# Editing a minibinder against a nuclear transport factor 2 family protein

The target was a nuclear transport factor 2 family protein from Gammaproteobacteria.

Target sequence: MADDIYQIQKLLYLYCEHLDRGDFEGMARLFANACLVTPGDNPDVLDDPAAIVAMYQAYTRIYPHTGTPGTKHTVSNPIIDISADGLSAVCRSYIVVFQGIEDFPLQPVVAGRNLDRFEKVDGQWRYSEREIVSEHFGNLSRHMLQPFGPDSIERGN

Starting binder: QRKEKFSEEEYEAFRELAQKAARAFQEGGSIEEALQKLKREAEELAKKYGSPGVKALLAFLFALQFV

The two are predicted to dock like this:
Amino acid sequence: MADDIYQIQKLLYLYCEHLDRGDFEGMARLFANACLVTPGDNPDVLDDPAAIVAMYQAYTRIYPHTGTPGTKHTVSNPIIDISADGLSAVCRSYIVVFQGIEDFPLQPVVAGRNLDRFEKVDGQWRYSEREIVSEHFGNLSRHMLQPFGPDSIERGN
Amino acid sequence: QRKEKFSEEEYEAFRELAQKAARAFQEGGSIEEALQKLKREAEELAKKYGSPGVKALLAFLFALQFV
Repeated sequence: MADDIYQIQKLLYLYCEHLDRGDFEGMARLFANACLVTPGDNPDVLDDPAAIVAMYQAYTRIYPHTGTPGTKHTVSNPIIDISADGLSAVCRSYIVVFQGIEDFPLQPVVAGRNLDRFEKVDGQWRYSEREIVSEHFGNLSRHMLQPFGPDSIERGN
Repeated sequence: QRKEKFSEEEYEAFRELAQKAARAFQEGGSIEEALQKLKREAEELAKKYGSPGVKALLAFLFALQFV
């Protein structure tokens, strides 16, 4: 029980750590047997680690002299429920992403919730699903790449 | 030029959605509901026109959920 809770918590923390290092491949490996989904009746789904890496690489700004996005993904308030047979679990948590870089004082840029599902296989816990609910945005202009905007429409690139 | 690649109706609809997305991206706030509305509008445009530009906008709105 206590070891199970920590193994599950560690998966939450590794997600944050990989993203903040700019290690999108390490983060995607957490979902090798899982998917990232959005809420609702017709959710968007990312179920291929290579597609997860490609999405984060395409849209996350990496600052050259640190090799990172300058973020701190933080998880809080994890509520973990393990099934009666001890082989599956769910977790509800909050996530807040802070960013601080040159000429951009430390500030929250996203706040939301995650609804996570886990399975235990050969004594090891792993993700089976992460539902990401982004509820509030701050200023994302320094964190997200925007491969287009009103002006880029006219250029067609 | 770029209008010739898009119909005038498609270009205007795309430009309007791109401006809404750019403003949400720059201004922040409580955007869960607004983002879902933008996604629905972009999905309808993608079904109607299927243009690369509308698909790129939809992909960006999708990525905003995974910050």

All structures and outcomes here were computed, and real binding may differ from these predictions.

## Glu4Ile, Phe6Ala and Phe25Leu

Binder Glu4 and Phe6 had no lasting contacts, while Phe25, in helix 1, lay against target Leu140, Ser141, Met144 and Gln146. With these edits, the modelled interaction became much stronger, and the candidate became the current lead. The binder settled differently, forming backbone hydrogen bonds from Ile4 and Ala6 to target Glu154, Ala6 to target Gly156, and Leu25 to target Leu140. This strand-like pairing probably helped, though no edit was tested alone.

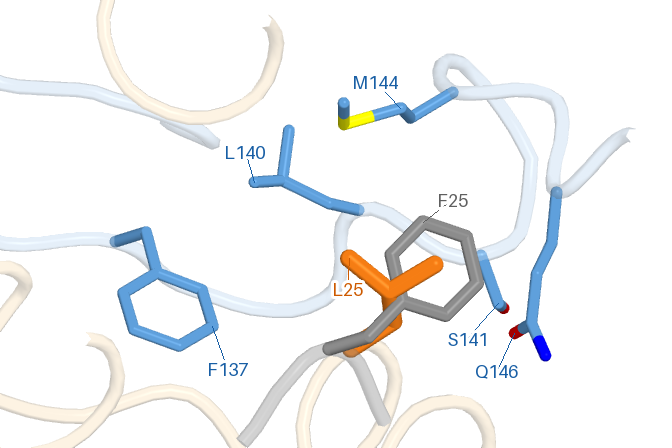
Phe25Leu near target Leu140, Ser141, Met144 and Gln146, with the old side chain gray, the new one orange and target residues blue. Here and below, any dashes link polar atoms that lie close in one sampled model; the description keeps to bonds found in a majority of the models.

## Arg15Glu, Gln26Glu and Gly28Pro

Binder Arg15 rested on target Pro150, while Gln26 and the loop residue Gly28 only grazed the target around Gly138. The candidate ranked far lower than the current lead and was dropped. Glu15 lost its contact, and the other two stayed peripheral. Proline restricts the backbone and may have strained the loop.

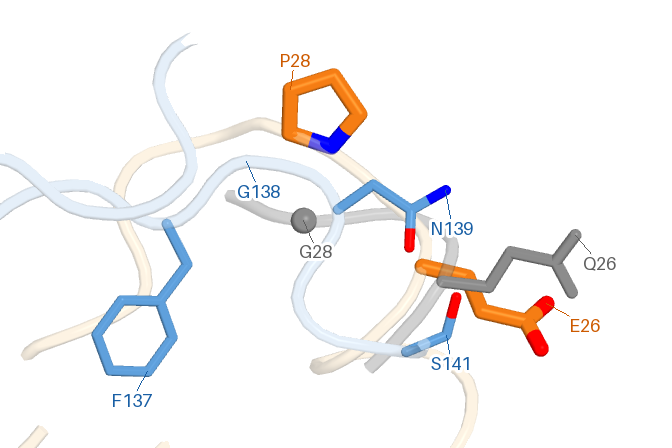
Gln26Glu and Gly28Pro beside target Phe137, Gly138, Asn139 and Ser141.

## Ala21Ile and Ala34Leu

Binder Ala21 brushed target Gln146, and Ala34, in helix 2, met target Phe137. Computed binding went up, and both edits were carried forward. Ile21 lightly touched target Pro147, and Leu34 stayed against the Phe137 ring. The larger hydrophobic side chains may have filled space that alanine left open.

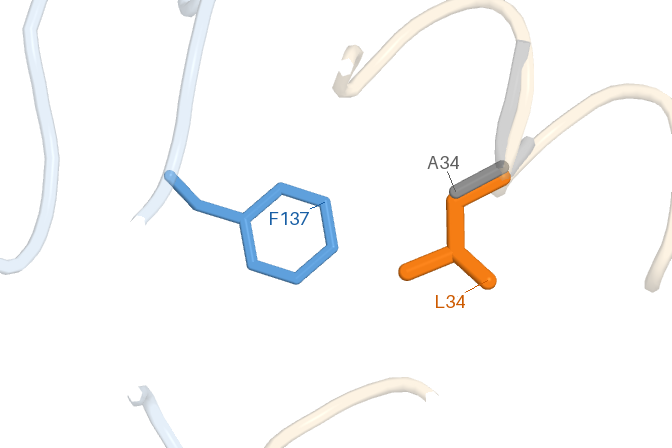
Ala34Leu beside target Phe137.

## Ala18Gly, Gln26Glu, Phe62Val and Leu64Val

Binder Ala18 contacted target Phe148, and Gln26 met target Asn139. In helix 3, Phe62 covered target Asp44, Leu46 and Met55, and Leu64 touched target Met144. This candidate ranked higher and became the current lead.

The backbone of Gly18 hydrogen-bonded to target Gln146, Glu26 and Val64 kept their partners, and Val62 retained only target Asp44. Binder Ile4 now reached target Pro147 and Phe148, so smaller side chains may have allowed closer seating. Gln26Glu had now appeared in both a gain and a loss, leaving its own effect unclear.

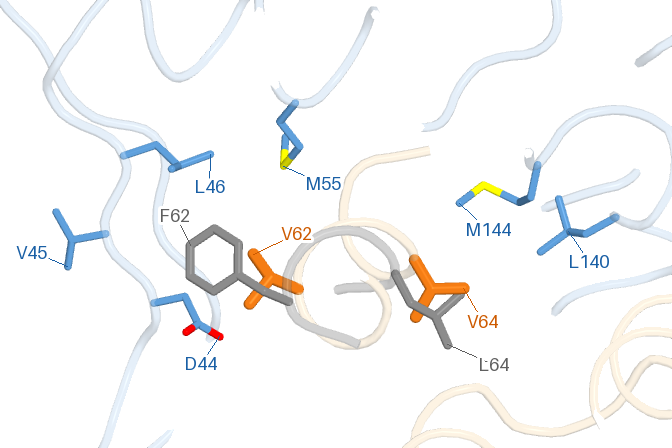
Phe62Val and Leu64Val near target Asp44, Leu46, Met55 and Met144.

## Gln19Glu, Gly28Pro and Ile31His

Binder Gln19 had no regular partner, and Gly28 made a backbone hydrogen bond to target Gly138. Ile31 lay along target Ser134 to Phe137, its backbone bonded to target Glu135. Computed binding fell sharply, and the edits were discarded. Glu19 stayed free, while Pro28 and His31 lost their bonds and only skimmed target Phe137. Loosening this stretch was the likely cost.

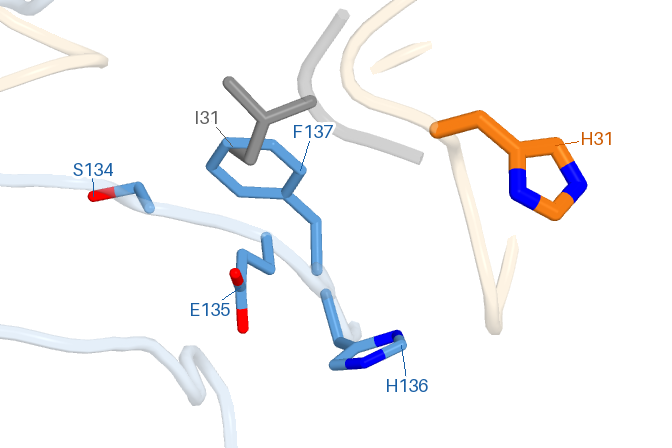
Ile31His beside target Ser134, Glu135, His136 and Phe137.

## Ala22Asp, Leu25Ala, Ile31Gly and Val64Ile

Binder Ala22 grazed target Ser141 and Gln146, and Leu25 leaned on target Leu140 and Ser141. Ile31 covered target Ser134 to Phe137, and Val64 met target Met144. The modelled interaction weakened, so the current lead stayed. Ala25 and Gly31 kept their backbone bonds but lost their side-chain packing. That loss apparently outweighed new contacts from Asp22 to target Pro150 and Ile64 to target Phe137.

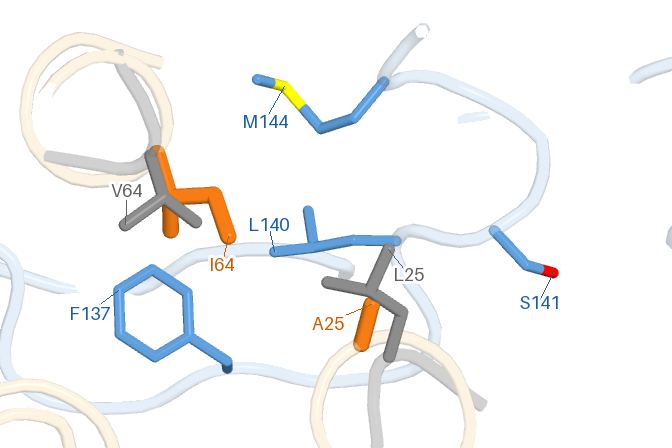
Leu25Ala and Val64Ile near target Phe137, Leu140, Ser141 and Met144.

## Tyr11Glu, Glu26Thr, Gly29Tyr and Val67Thr

Binder Tyr11 lay against target Ile153 and Arg155, Glu26 met target Asn139, and Gly29 was backbone-bonded to target Phe137. The terminal Val67 sat among target Val110, Leu140 and His143, its backbone bonded to target His73. Ranking far lower, this candidate was set aside.

The binder moved, though the backbone bonds at positions 29 and 67 survived. Glu11 lost target Arg155, Thr26 made only faint contact, and Thr67 exchanged target Leu140 and His143 for Met144. Losing an aromatic ring and placing a hydroxyl in a largely hydrophobic site could both have hurt.

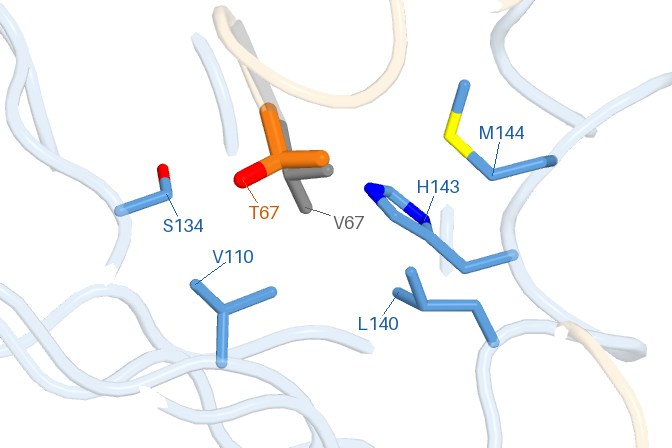
Val67Thr among target Val110, Leu140, His143 and Met144.

## Glu8Tyr and Gly28Ile

Binder Glu8 formed a salt bridge with target Arg155, and Gly28 was backbone-bonded to target Gly138. The modelled interaction became much weaker, and neither edit was kept. Tyr8 touched the arginine without pairing its charge, and Ile28 lost the backbone bond. As with proline, the loop may have needed a conformation more accessible to glycine.

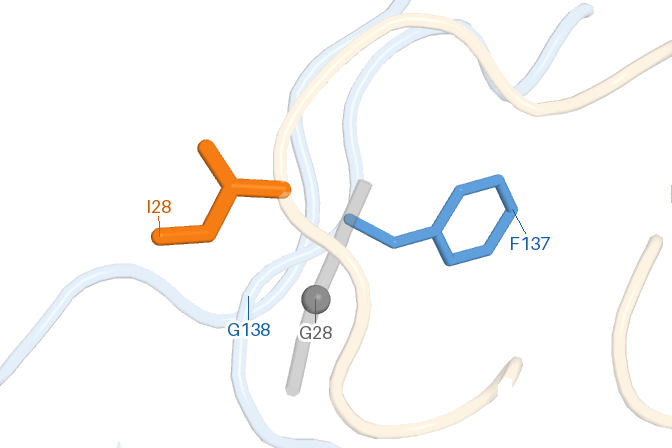
Gly28Ile beside target Phe137 and Gly138.

## Arg2Ala, Ala59Tyr, Ala63Gly and Val67Leu

Binder Arg2 and Ala59 lightly touched target Ser152 and Tyr59, respectively. Ala63 nestled against target Met55 and Tyr59, and Val67 against target Val110, Leu140 and His143. Computed binding went down, and the current lead held.

Ala2 stayed marginal, the binder's new Tyr59 engaged target Met55 and Tyr59, and Leu67 traded target His143 for Met144. Gly63 nearly lost contact. Removing its methyl group may have cost both packing and helix stability.

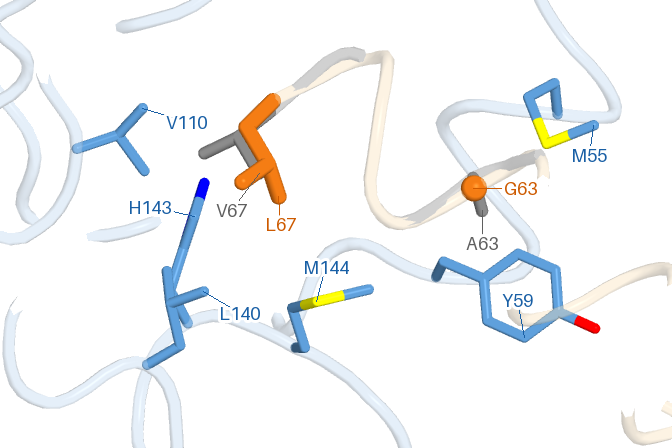
Val67Leu and Ala63Gly near target Met55, Tyr59, Val110, Leu140 and Met144.

## Ile4Val and Gly28Pro

Binder Ile4 touched target Pro147 and Phe148 and was backbone-bonded to target Ser152 and Glu154, while Gly28 bonded to target Gly138. The candidate ranked lower and was not retained. Val4 kept only its bond to target Glu154. Pro28 rested on target Gly138 but, lacking an amide hydrogen, could not donate a bond. Either loss might explain the decline.

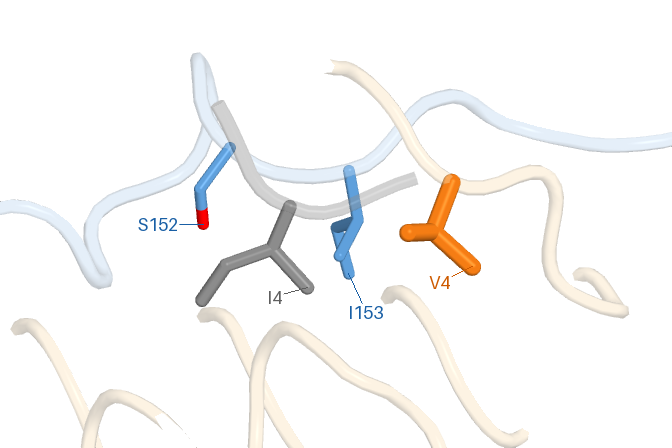
Ile4Val near target Ser152 and Ile153, with the old binder laid onto the new pose.

## Ile21Thr, Leu34Tyr and Ala59Val

Binder Ile21 contacted target Gln146 and Phe148, Leu34 met target Phe137, and Ala59 brushed target Tyr59. A large drop in computed binding left the current lead in place. Thr21 disengaged, Tyr34 stayed on target Phe137, and Val59 pressed on target Tyr59. Added polarity or bulk may have disturbed packing between the binder's helices, but the contacts did not establish a cause.

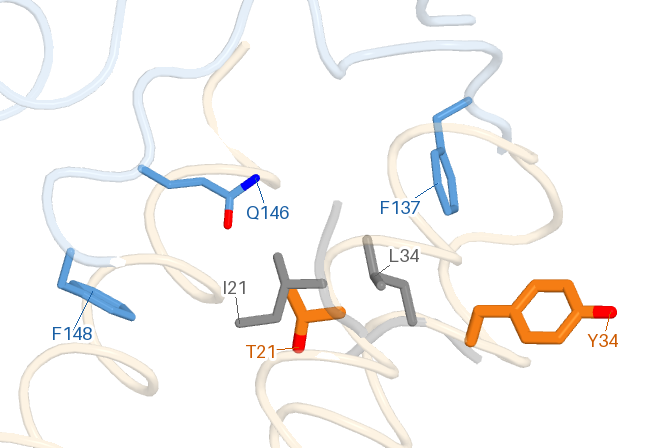
Ile21Thr and Leu34Tyr near target Phe137, Gln146 and Phe148.

## Phe14Ala and Leu17Phe

Binder Phe14 and Leu17 both lay against target Phe148, and Phe14 also met target Ile153. The modelled interaction was weaker, and the pair was dropped. Ala14 hardly reached either partner, and Phe17 made no lasting contact. The relocated ring apparently failed to restore cover over this hydrophobic patch.

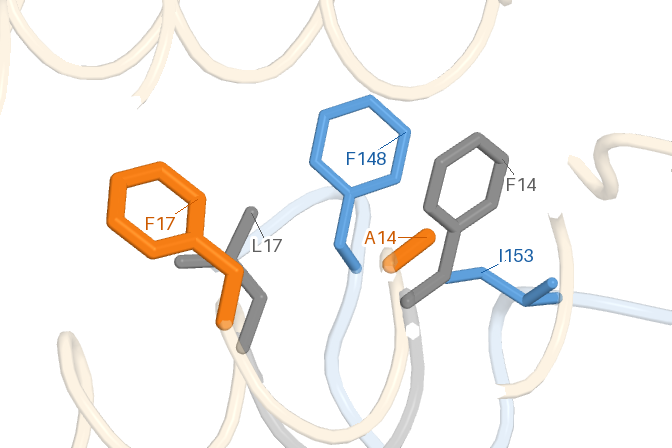
Phe14Ala and Leu17Phe near target Phe148 and Ile153.

## Ile21Val and Glu26Tyr

Binder Ile21 touched target Gln146 and Phe148, and Glu26 touched target Asn139. Computed binding was essentially unchanged, and the current lead was kept. Val21 lost its contacts and Tyr26 only skimmed the target, while binder Ile4 and Ala6 gained target Ile153. The lost contacts seemed replaceable, so disengagement at position 21 probably did not by itself explain the drop in the Thr21 candidate.

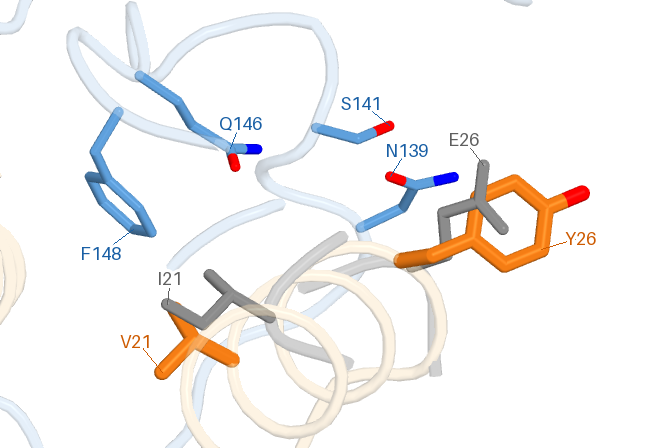
Glu26Tyr and Ile21Val near target Asn139, Ser141, Gln146 and Phe148.

## Ala22Ser and Leu57Lys

Binder Ala22 grazed target Ser141 and Gln146, while Leu57, in helix 3, rested on target Phe148. This candidate ranked lower and went no further. Both new side chains hydrogen-bonded to target Gln146, and Lys57 also bonded to the backbone of target Pro147 and Phe148. These bonds may not have repaid the cost of replacing hydrophobic packing with a partly buried charge.

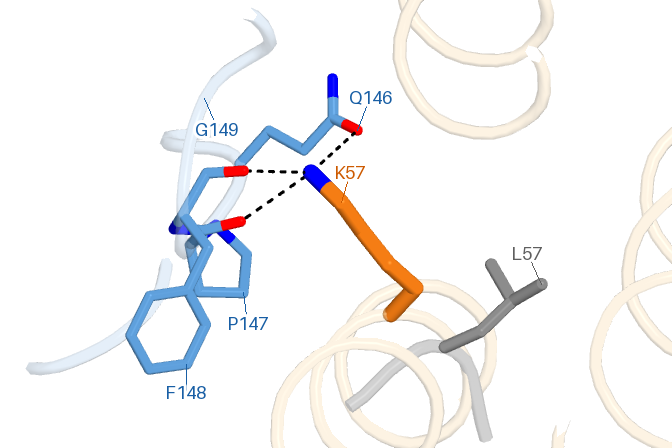
Leu57Lys beside target Gln146, Pro147 and Phe148.

## Gly18Trp, Leu57Glu, Ala59Asp and Ala63Ile

The backbone of binder Gly18 bonded to target Gln146, and Leu57 met target Phe148. Ala59 brushed target Tyr59, and Ala63 sat against target Met55 and Tyr59. Computed binding declined, and the edits were not adopted.

Trp18 spread across target Gln146, Gly149 and Pro150, Asp59 leaned on target Tyr59, and Ile63 added target Tyr56. Glu57 bonded to target Gln146 but left Phe148. Charge at position 57 was again a plausible cost, although crowding by the larger residues could have contributed.

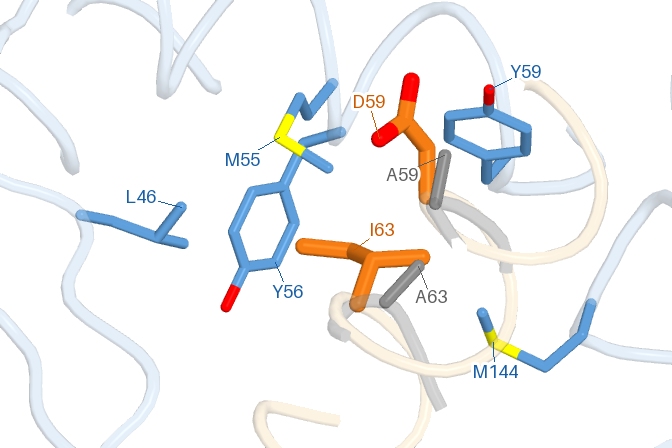
Ala63Ile and Ala59Asp near target Met55, Tyr56 and Tyr59.

## Leu17His and Gln65Phe

Binder Leu17 contacted target Phe148, while Gln65 lay against target Thr38 and shared a hydrogen bond involving backbone with target Ser134. The modelled interaction weakened greatly, and the current lead remained. The binder was repositioned, His17 disengaged, and Phe65 lost the bond and made only glancing contacts. A bulky, nonpolar ring probably suited this polar site poorly, although the two edits were not separated.

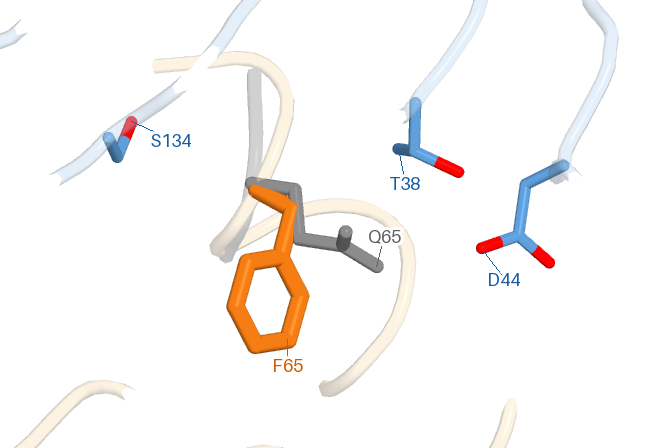
Gln65Phe near target Thr38, Asp44 and Ser134.

## The final design and what the target favored

The best design was the fourth candidate, carrying Glu4Ile, Phe6Ala, Ala18Gly, Ala21Ile, Phe25Leu, Gln26Glu, Ala34Leu, Phe62Val and Leu64Val. It ranked far higher than the starting binder, and its interface was predicted with confidence.

Final binder: QRKIKASEEEYEAFRELGQKIARALEEGGSIEELLQKLKREAEELAKKYGSPGVKALLAFLVAVQFV

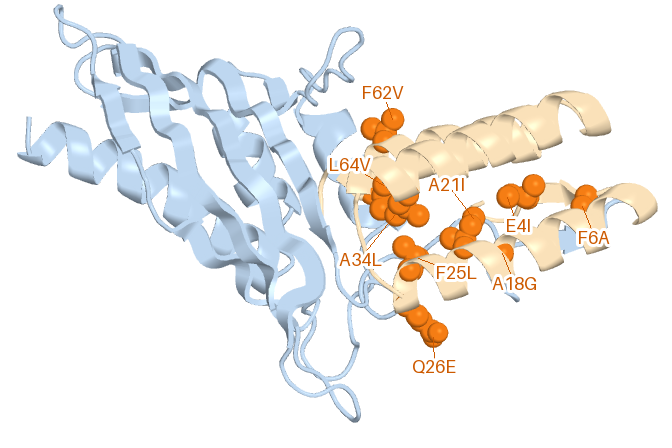
The final complex, with the target pale blue, the binder pale orange and side chains that differ from the start as orange spheres.

The predictions favored backbone pairing along two target stretches: binder Ile4 and Ala6 with target Ser152 to Gly156, and binder Leu25, Gly28, Gly29 and Ile31 with target Glu135 to Leu140. Hydrophobic side chains covered the nearby surface, with binder Phe14, Leu17 and Leu57 around target Phe148, and Ile31 and Leu34 on target Phe137. Binder Glu8 and Tyr11 offered an acid and an aromatic ring to target Arg155.

At the binder's C-terminus, the predictions favored small Ala63 against target Met55 and Tyr59, polar Gln65 by target Ser134, and nonpolar Val67 beside target Val110 and Leu140. Binder Phe66, never edited, filled a broad site including target Leu36, Met55, Tyr56 and Ile132.

Because edits always came in groups, the cautions are inferences. The predictions disfavored replacing binder Gly28, putting a charge at position 57, adding a ring at 65, and stripping hydrophobic bulk from 14, 25 or 31. Extra contacts or hydrogen bonds alone did not reliably raise computed binding.